Side-chain swaps in a minibinder against an MmcQ/YjbR family DNA-binding protein

The binder covers a patch of this MmcQ/YjbR family DNA-binding protein where strands meet neighbouring loops. Both contribute aromatic side chains and methionines, interspersed with polar and charged groups.

Target sequence: MNHEQIMTYGLGKPGTSVRYPFDPAMPVLYVGDKMFALLGSHQGWPSVNLKCDPDGAWLTREQYPDTVFGGYHMNKRHWNTVLLNGTVPWNELRDFVDESYQLVVAKLPKRAREQLASTQPKQVRS

Starting minibinder, 65 residues: DIIILRVKSLLKSDDADEIYFLLYSLARKAGFKLSDKQLDELFKSMSYFRDDNGNIYFIFNRPPQ

Folding the sequences together gives this model.
């Protein structure tokens, strides 16, 4: 499991793009103009920062105490950092990416949300 | 003490999460040993602005050590 798998999955979602706002080596996935996944490194592992519901965030940290942490360089109430060390199964990691995307979409202006609803999902084939 | 930190950035938006990330990075590079609570309070109290040359300026009181 690596950054490429997360990027491929995340960029398959409507309205997404990749930017490098902080560091040319750190891809950040956006929906519209808002971040939903930051692909970095933490504790010597590749990592991903994902937006989360505050009540669920602490529960996930308790479930994976050596792998899921409060968001590195992020508001830790709303973001988790997940190490890509094999501990979180890919199916569950996809669920975390989905949640982050949906939470960010929910905060977009109504017009932007409606445009996403009318847009066909990107086809990601490699 | 009032601190003004300047960072050159390619950021084009005022996304609070982007600004928070930059503030955290600057505080760490400047040697401030801030707890998460202290950083959150700093973020709530600080001012920032952009110029046309890609600089972002952060203006805040020096956090306690």
């Amino acid at each position: 499991m690596n950054h490429e798998q997360i990027m491929t999955y995340g960029l398959g979602k409507p309205g997404t793009s990749v930017r490098y706002p902080f560091d040319p080596a750190m891809p950040v996935l956006y929906v519209g103009d808002k971040m939903f996944a930051l692909l970095g490194s933490h504790q010597g592992w590749p990592s991903v920062n994902l937006k989360c519901d505050p009540d669920g965030a602490w529960l996930t940290r308790e479930q994976y105490p050596d792998t899921v942490f409060g968001g590195y360089h992020m508001n830790k109430r709303h973001w988790n950092t997940v190490l890509l060390n094999g501990t979180v199964p890919w199916n569950e990691l996809r669920d975390f990416v989905d949640e982050s995307y949906q939470l960010v979409v929910a905060k977009l202006p109504k017009r932007a949300r409606e445009q996403l609803a009318s847009t066909q999902p990107k086809q990601v084939r490699s | 003490d009032i601190i003004i930190l300047r960072v050159k950035s390619l950021l084009k938006s005022d996304d609070a999460d982007e600004i928070y990330f930059l503030l955290y990075s600057l505080a760490r590079k400047a040697g401030f040993k801030l707890s998460d609570k202290q950083l959150d309070e700093l973020f709530k109290s600080m001012s920032y602005f952009r110029d046309d040359n890609g600089n972002i300026y952060f203006i805040f009181n020096r956090p306690p050590q």

All structures and effects described here come from computation, and none from experiment. Each variant makes one swap in the binder and is compared with the template, meaning the best design so far.

Asp15Gln removes a charge from a binder loop. The starting design has no reliable placement on the target, so the aspartate's contacts are unknown. Versus the template, this variant is probably the weaker binder. It cannot be placed reliably either, leaving the result unexplained.

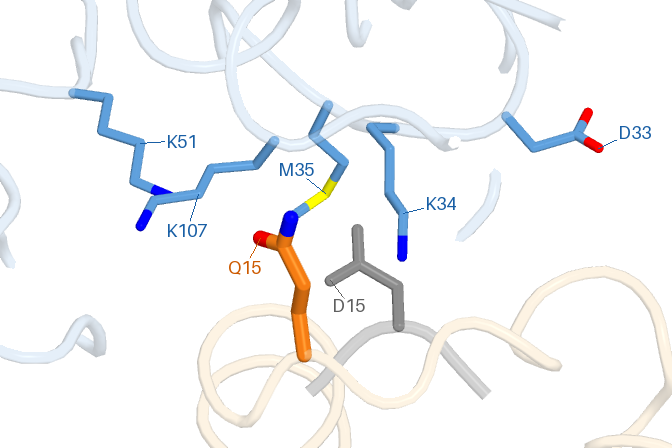
Asp15Gln near target Lys34 and Met35, with the old side chain in gray, the new one in orange and target residues in blue. The close-ups each come from a single predicted structure, whose polar contacts are dashed; the text counts only contacts that most of the models share.

Leu39Glu puts an acid in helix 2, replacing a leucine whose contacts are likewise unknown. All told, the variant is predicted to bind more strongly, and it becomes the template. Glu39 rests against target His73, hydrogen-bonds to its side chain and backbone, and forms a salt bridge with target Lys76. These interactions, unavailable to a leucine side chain, plausibly settle the binder into position.

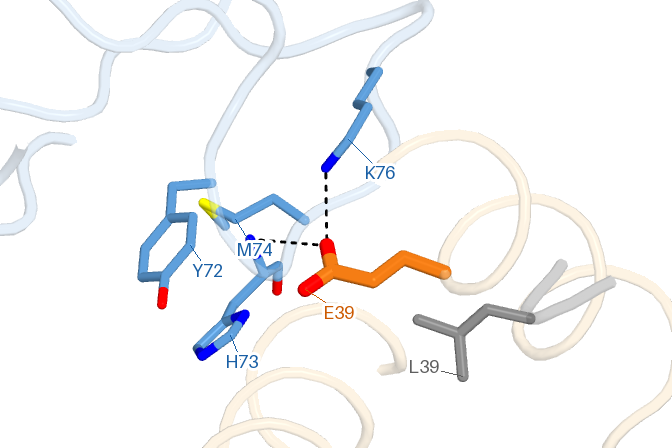
Leu39Glu beside target His73 and Lys76.

Phe21Trp enlarges a helix 1 ring that sits among target Phe22, Met26, Leu38 and His73. Under this swap, predicted affinity moves downward. The complex is no longer modelled with confidence, which suggests that the indole is too large for the site.

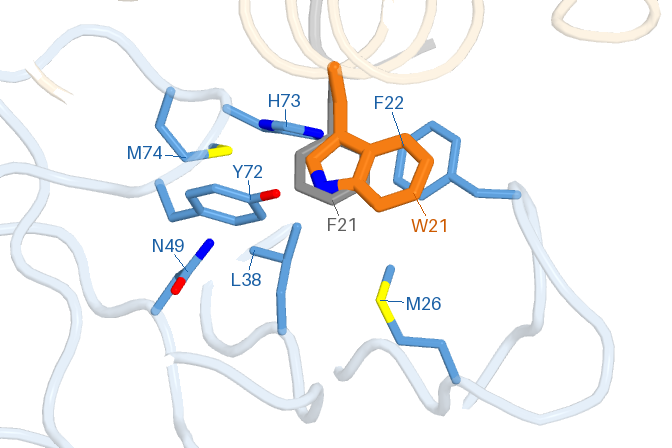
Phe21Trp among target Phe22, Met26, Leu38 and His73.

Phe21Val offers the same target residues a small, branched side chain. Against the template, this is probably the weaker binder. Its placement is also uncertain, and hydrophobicity without phenylalanine's reach and shape seems insufficient.

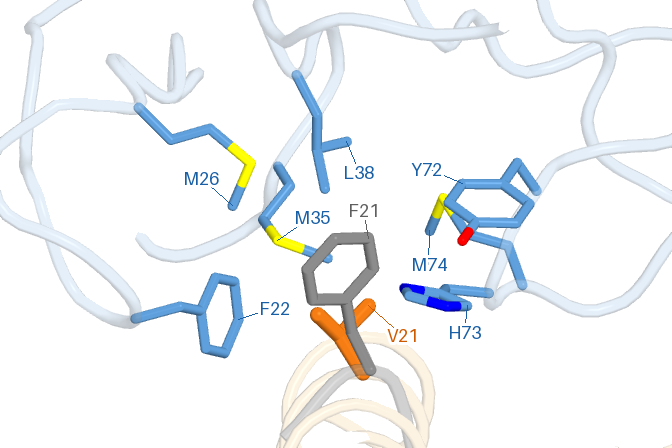
Phe21Val among target Phe22, Met26 and Leu38.

Glu18Phe replaces a helix 1 glutamate that lies against target Phe22, Tyr30 and Met35 and hydrogen-bonds to the tyrosine. Overall, modelled binding is about the same, so Glu18 stays. The ring contacts target Pro21 and Phe22, while binder Phe21 gains target Met74. New nonpolar contact may offset the lost hydrogen bond.

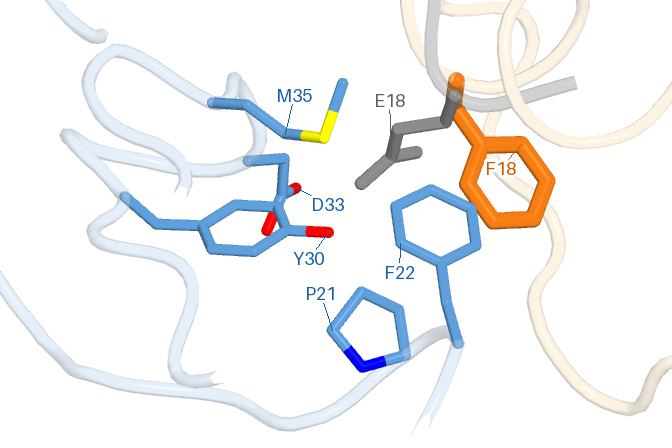
Glu18Phe near target Pro21, Phe22 and Tyr30.

Asp17Met changes a helix 1 residue that touches target Met74 and Trp79 and hydrogen-bonds to the latter. With this swap, predicted affinity falls steeply. No dependable bound arrangement remains, possibly because methionine cannot replace a short carboxylate as a partner for the indole NH.

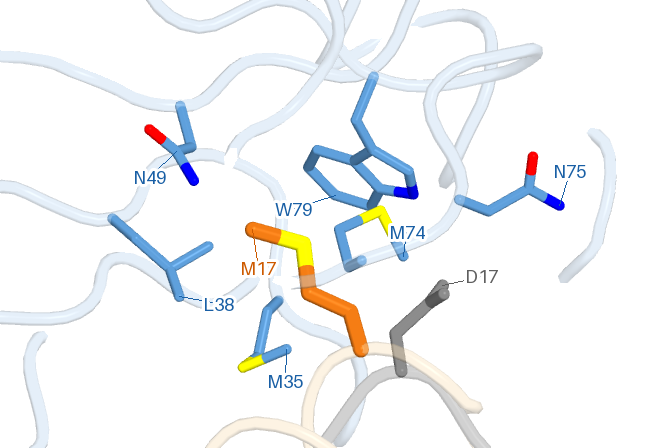
Asp17Met beside target Met74 and Trp79.

Asp36Tyr places a ring in helix 2 where aspartate meets target Lys76. Compared with the template, it is probably an equally good binder, and it is not kept. Tyrosine reaches target Gly70 as well as Lys76, and contact with target Met74 passes from binder Asp17 to Phe21. The extra surface may merely balance the lost charge.

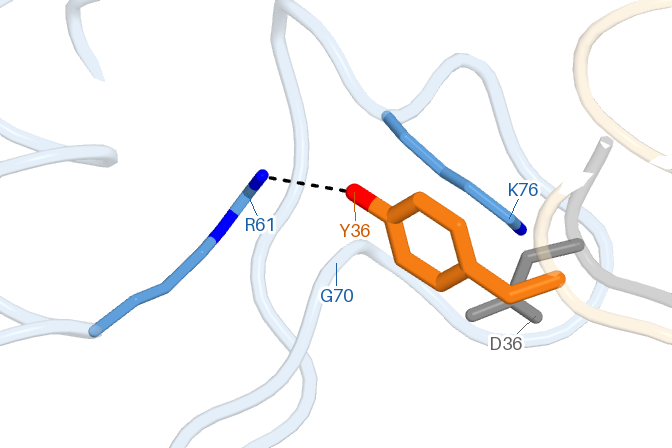
Asp36Tyr near target Gly70 and Lys76.

Tyr20Asn shortens a helix 1 side chain that only grazes target His73. On balance, the variant is expected to bind more strongly, and it is carried forward. Asn20 brushes target His73, Met74 and Asn75. Target Met74 again trades binder Asp17 for Phe21, and binder Glu39 loses its hydrogen bonds to target His73. These mixed changes offer no clear explanation, though removing an underused ring may ease the fit.

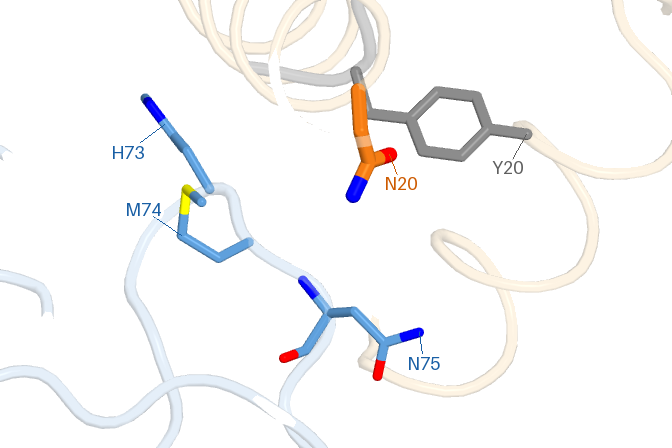
Tyr20Asn alongside target His73, Met74 and Asn75.

Leu26Ser makes a helix 1 position small and polar where leucine has no lasting contact with the target. Under this swap, computed affinity moves upward, and Ser26 joins the template. Serine also makes no stable contact, but binder Tyr24 now meets target Met74 and binder Ser25 meets target His73. The benefit is presumably indirect, through how the helix sits.

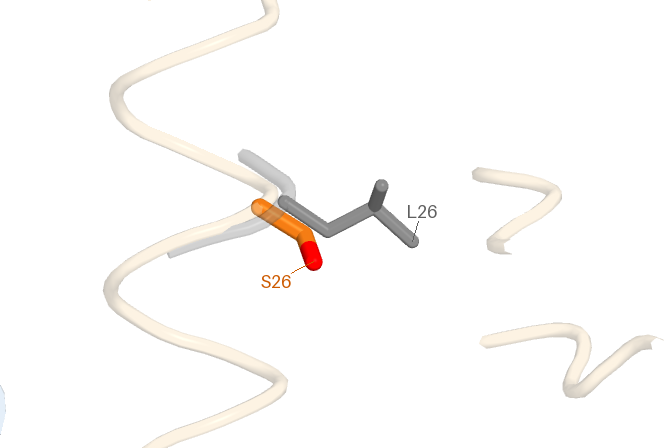
Leu26Ser, with no target residue near enough to draw.

Ser25Ala removes the hydroxyl from a helix 1 residue resting on target His73. Versus the template, the variant probably binds about as well, and serine stays. Alanine only skims that histidine, and binder Tyr24 loses target Met74, so neither contact appears decisive.

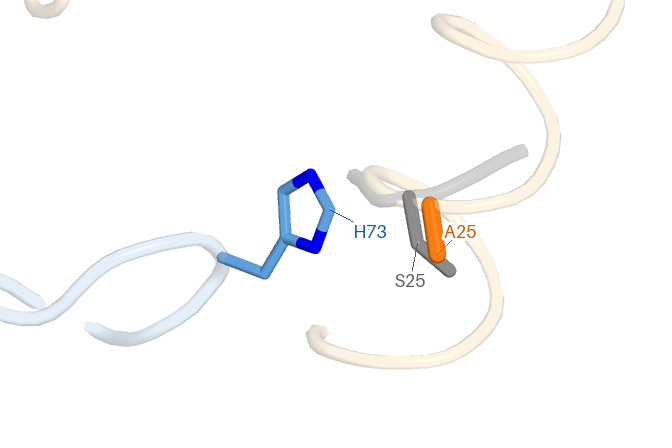
Ser25Ala next to target His73.

Leu11Ile reshapes a loop residue in faint contact with target Pro21 and Phe22. All told, predicted binding is essentially unchanged, as is the template. Isoleucine sits more snugly against both, while binder Tyr24 loses target Met74. Closer packing here seems to bring little net benefit.

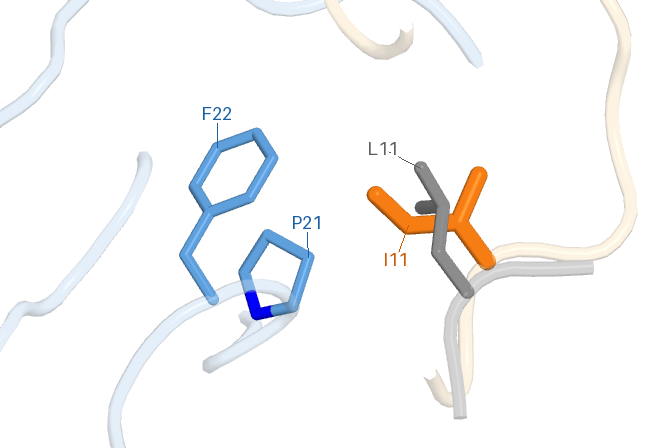
Leu11Ile beside target Pro21 and Phe22.

Glu18Trp puts a bulky indole where glutamate touches target Phe22 and Met35 and hydrogen-bonds to target Tyr30. Modelled affinity moves downward. Tryptophan keeps the first two partners but loses the tyrosine, while binder Asp17 regains target Met74. Because Glu18Phe loses the same bond without penalty, the likelier cause is excess bulk or the lack of compensating contact with target Pro21.

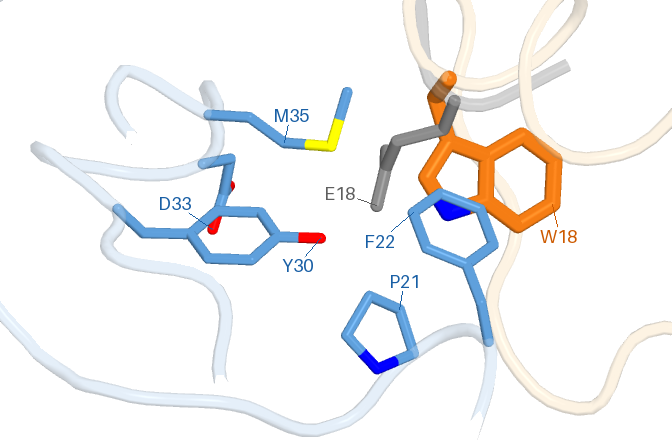
Glu18Trp near target Phe22, Tyr30 and Met35.

Arg28Thr replaces a long, positive helix 1 side chain lying against target Tyr72. Relative to the template, this is probably the stronger binder, and it takes over. Threonine only lightly touches target Tyr72 and His73. Binder Ser25 loses its contact with that histidine, while binder Glu39 regains packing and a hydrogen bond there. Removing arginine may let the glutamate approach the target loop more favorably.

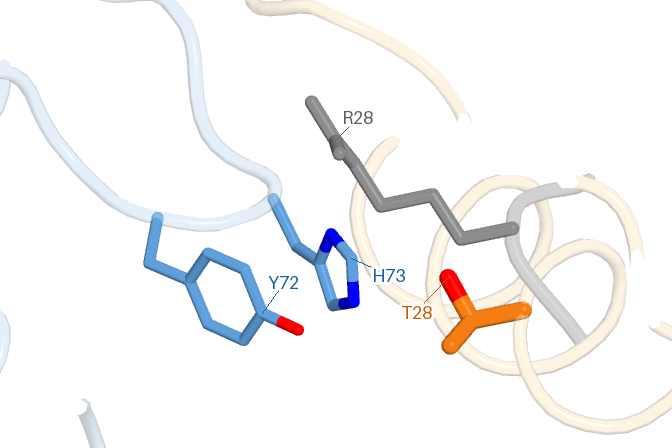
Arg28Thr beside target Tyr72 and His73.

Tyr24Asn exchanges a helix 1 ring that leans on target His73 for a compact amide. The variant is predicted to bind far more strongly and becomes the template. Asn24 keeps the contact, binder Ser25 returns to the histidine, and binder Phe21 forms a backbone-to-backbone hydrogen bond with it. Binder Asp40 also reaches target Lys76. The tyrosine may have been holding the target loop away from the helices.

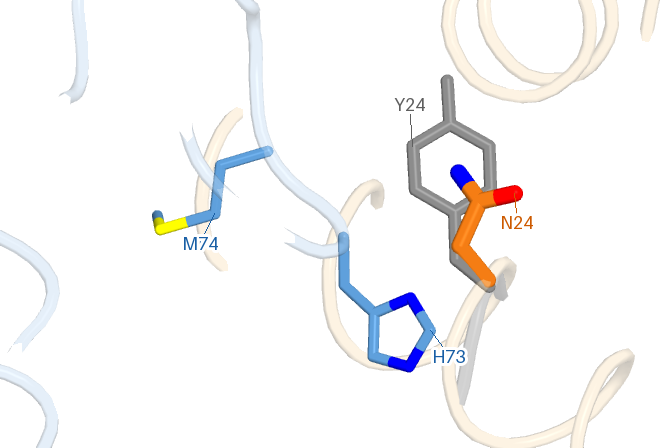
Tyr24Asn next to target His73 and Met74.

Phe21Ser removes the ring that now contacts target Phe22, Met26, Leu38, His73 and Met74. Under this swap, expected affinity drops. Serine retains only target Phe22, and the backbone hydrogen bond disappears. The hydrophobic site is probably left underfilled.

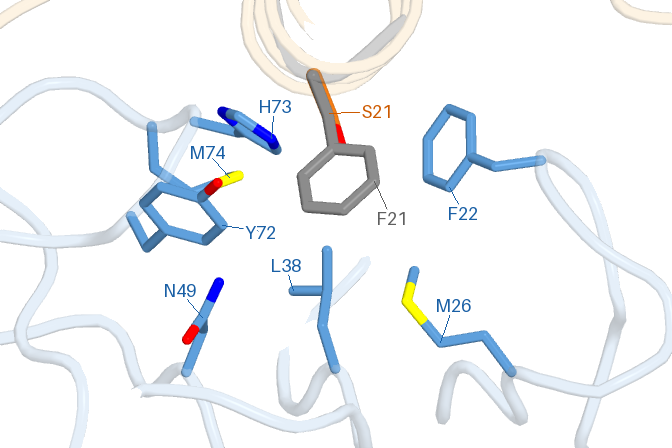
Phe21Ser among target Phe22, Met26, Leu38, His73 and Met74.

Leu11Phe enlarges the loop residue that grazes target Pro21 and Phe22. Beside the template, it is probably an equally good binder, and leucine stays. The ring settles against both, and binder Leu10 also reaches target Pro21. As with isoleucine, added contact here seems to count for little.

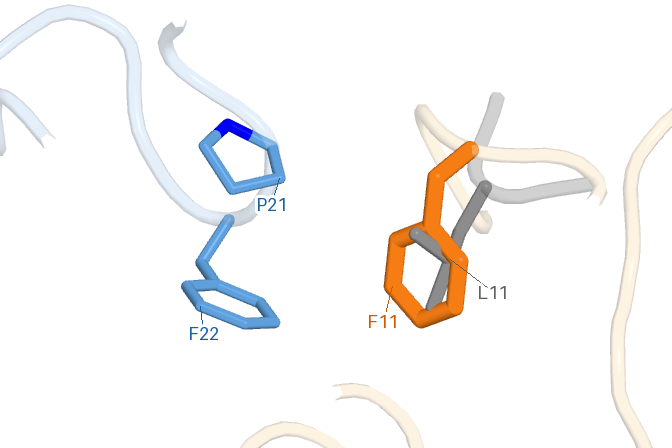
Leu11Phe beside target Pro21 and Phe22.

Leu22Val trims a helix 1 residue that touches target Phe22. Overall, computed binding is about the same, and the swap is not adopted. Valine holds that contact, although binder Phe21 loses target Met74 and its backbone bond to target His73. This suggests that the bond alone does not explain the large gain from Tyr24Asn.

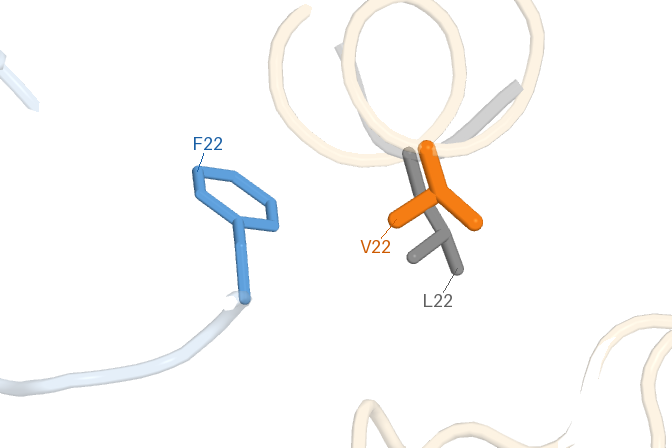
Leu22Val next to target Phe22.

Asp40Ser removes a helix 2 acid that lies against target Lys76. Predicted affinity hardly moves, so aspartate remains. Serine only just reaches the lysine, and binder Asp17 picks up target Met74. With binder Asp36 and Glu39 nearby, this acid may be dispensable.

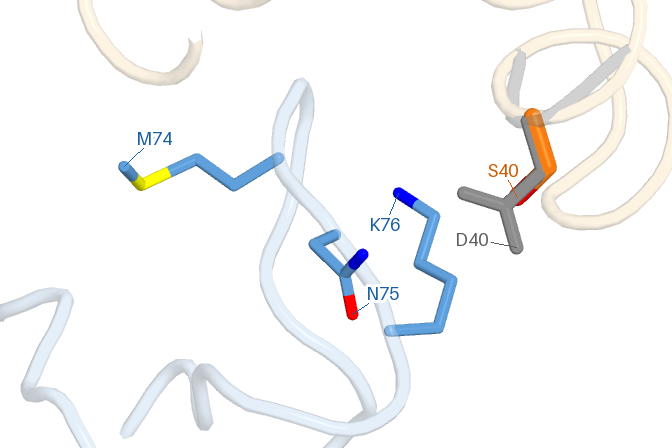
Asp40Ser near target Met74, Asn75 and Lys76.

Phe21Asn puts an amide in place of the ring surrounded by target Phe22, Met26, Leu38, His73 and Met74. Versus the template, this is probably a much weaker binder. Asparagine keeps only target Phe22 and Met74. Binder Asp36 loses its salt bridge to target Lys76, and binder Glu39 its hydrogen bonds to target His73. Binder Asn24 gains a hydrogen bond to that histidine, and binder Asp17 and Phe43 meet target Met74, but apparently these cannot make up for a disturbance that spreads to helix 2.

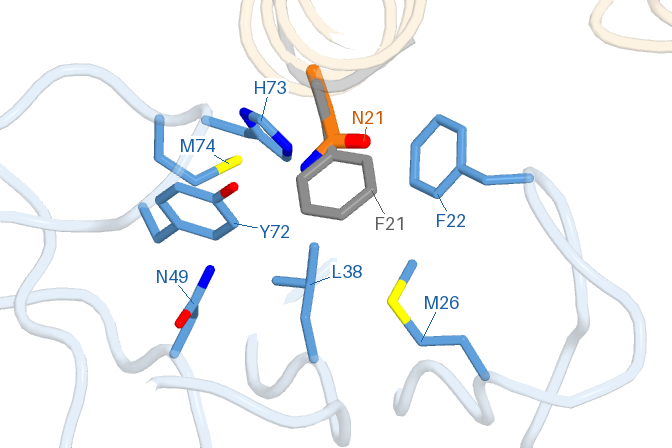
Phe21Asn among target Phe22, Met26, Leu38, His73 and Met74.

The best design overall carries Tyr20Asn, Tyr24Asn, Leu26Ser, Arg28Thr and Leu39Glu. Its interface is modelled with confidence, and it is predicted to bind far better than the start.

Final sequence: DIIILRVKSLLKSDDADEINFLLNSSATKAGFKLSDKQEDELFKSMSYFRDDNGNIYFIFNRPPQ

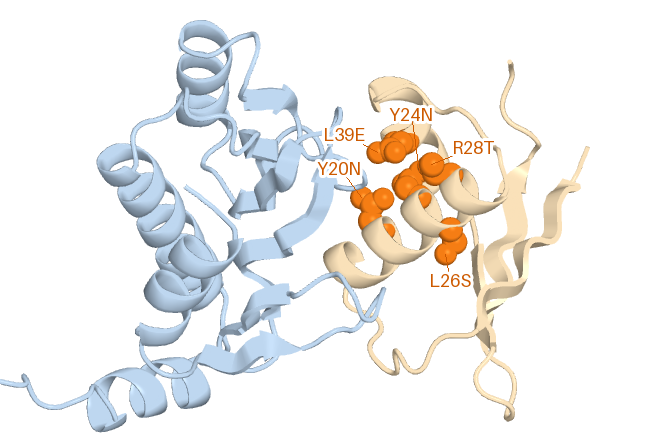
The final complex, with the target in pale blue, the binder in pale orange and side chains that differ from the start as orange spheres.

The predictions favor phenylalanine at binder position 21, filling the site formed by target Phe22, Met26, Leu38, His73 and Met74. Around it they favor acids: binder Asp17 hydrogen-bonded to target Trp79, and binder Glu39 engaging target His73 and Lys76. Binder Asp15 also looks worth keeping, and pairs with target Lys34 in the final model. Further salt bridges join binder Lys29 to target Asp23, which no variant probes, and binder Asp36 to target Lys76.

Along the target loop bearing His73, the models prefer compact polar side chains, with asparagine at binder positions 20 and 24 and threonine at 28, supported indirectly by serine at 26. Binder positions 11, 22, 25, 36 and 40 tolerate the swaps tried without gain, and position 18 accepts glutamate or phenylalanine. The predictions argue against tyrosine at 20 or 24, arginine at 28, tryptophan at 18, methionine at 17, and every replacement tried for binder Phe21, whether larger, smaller or polar.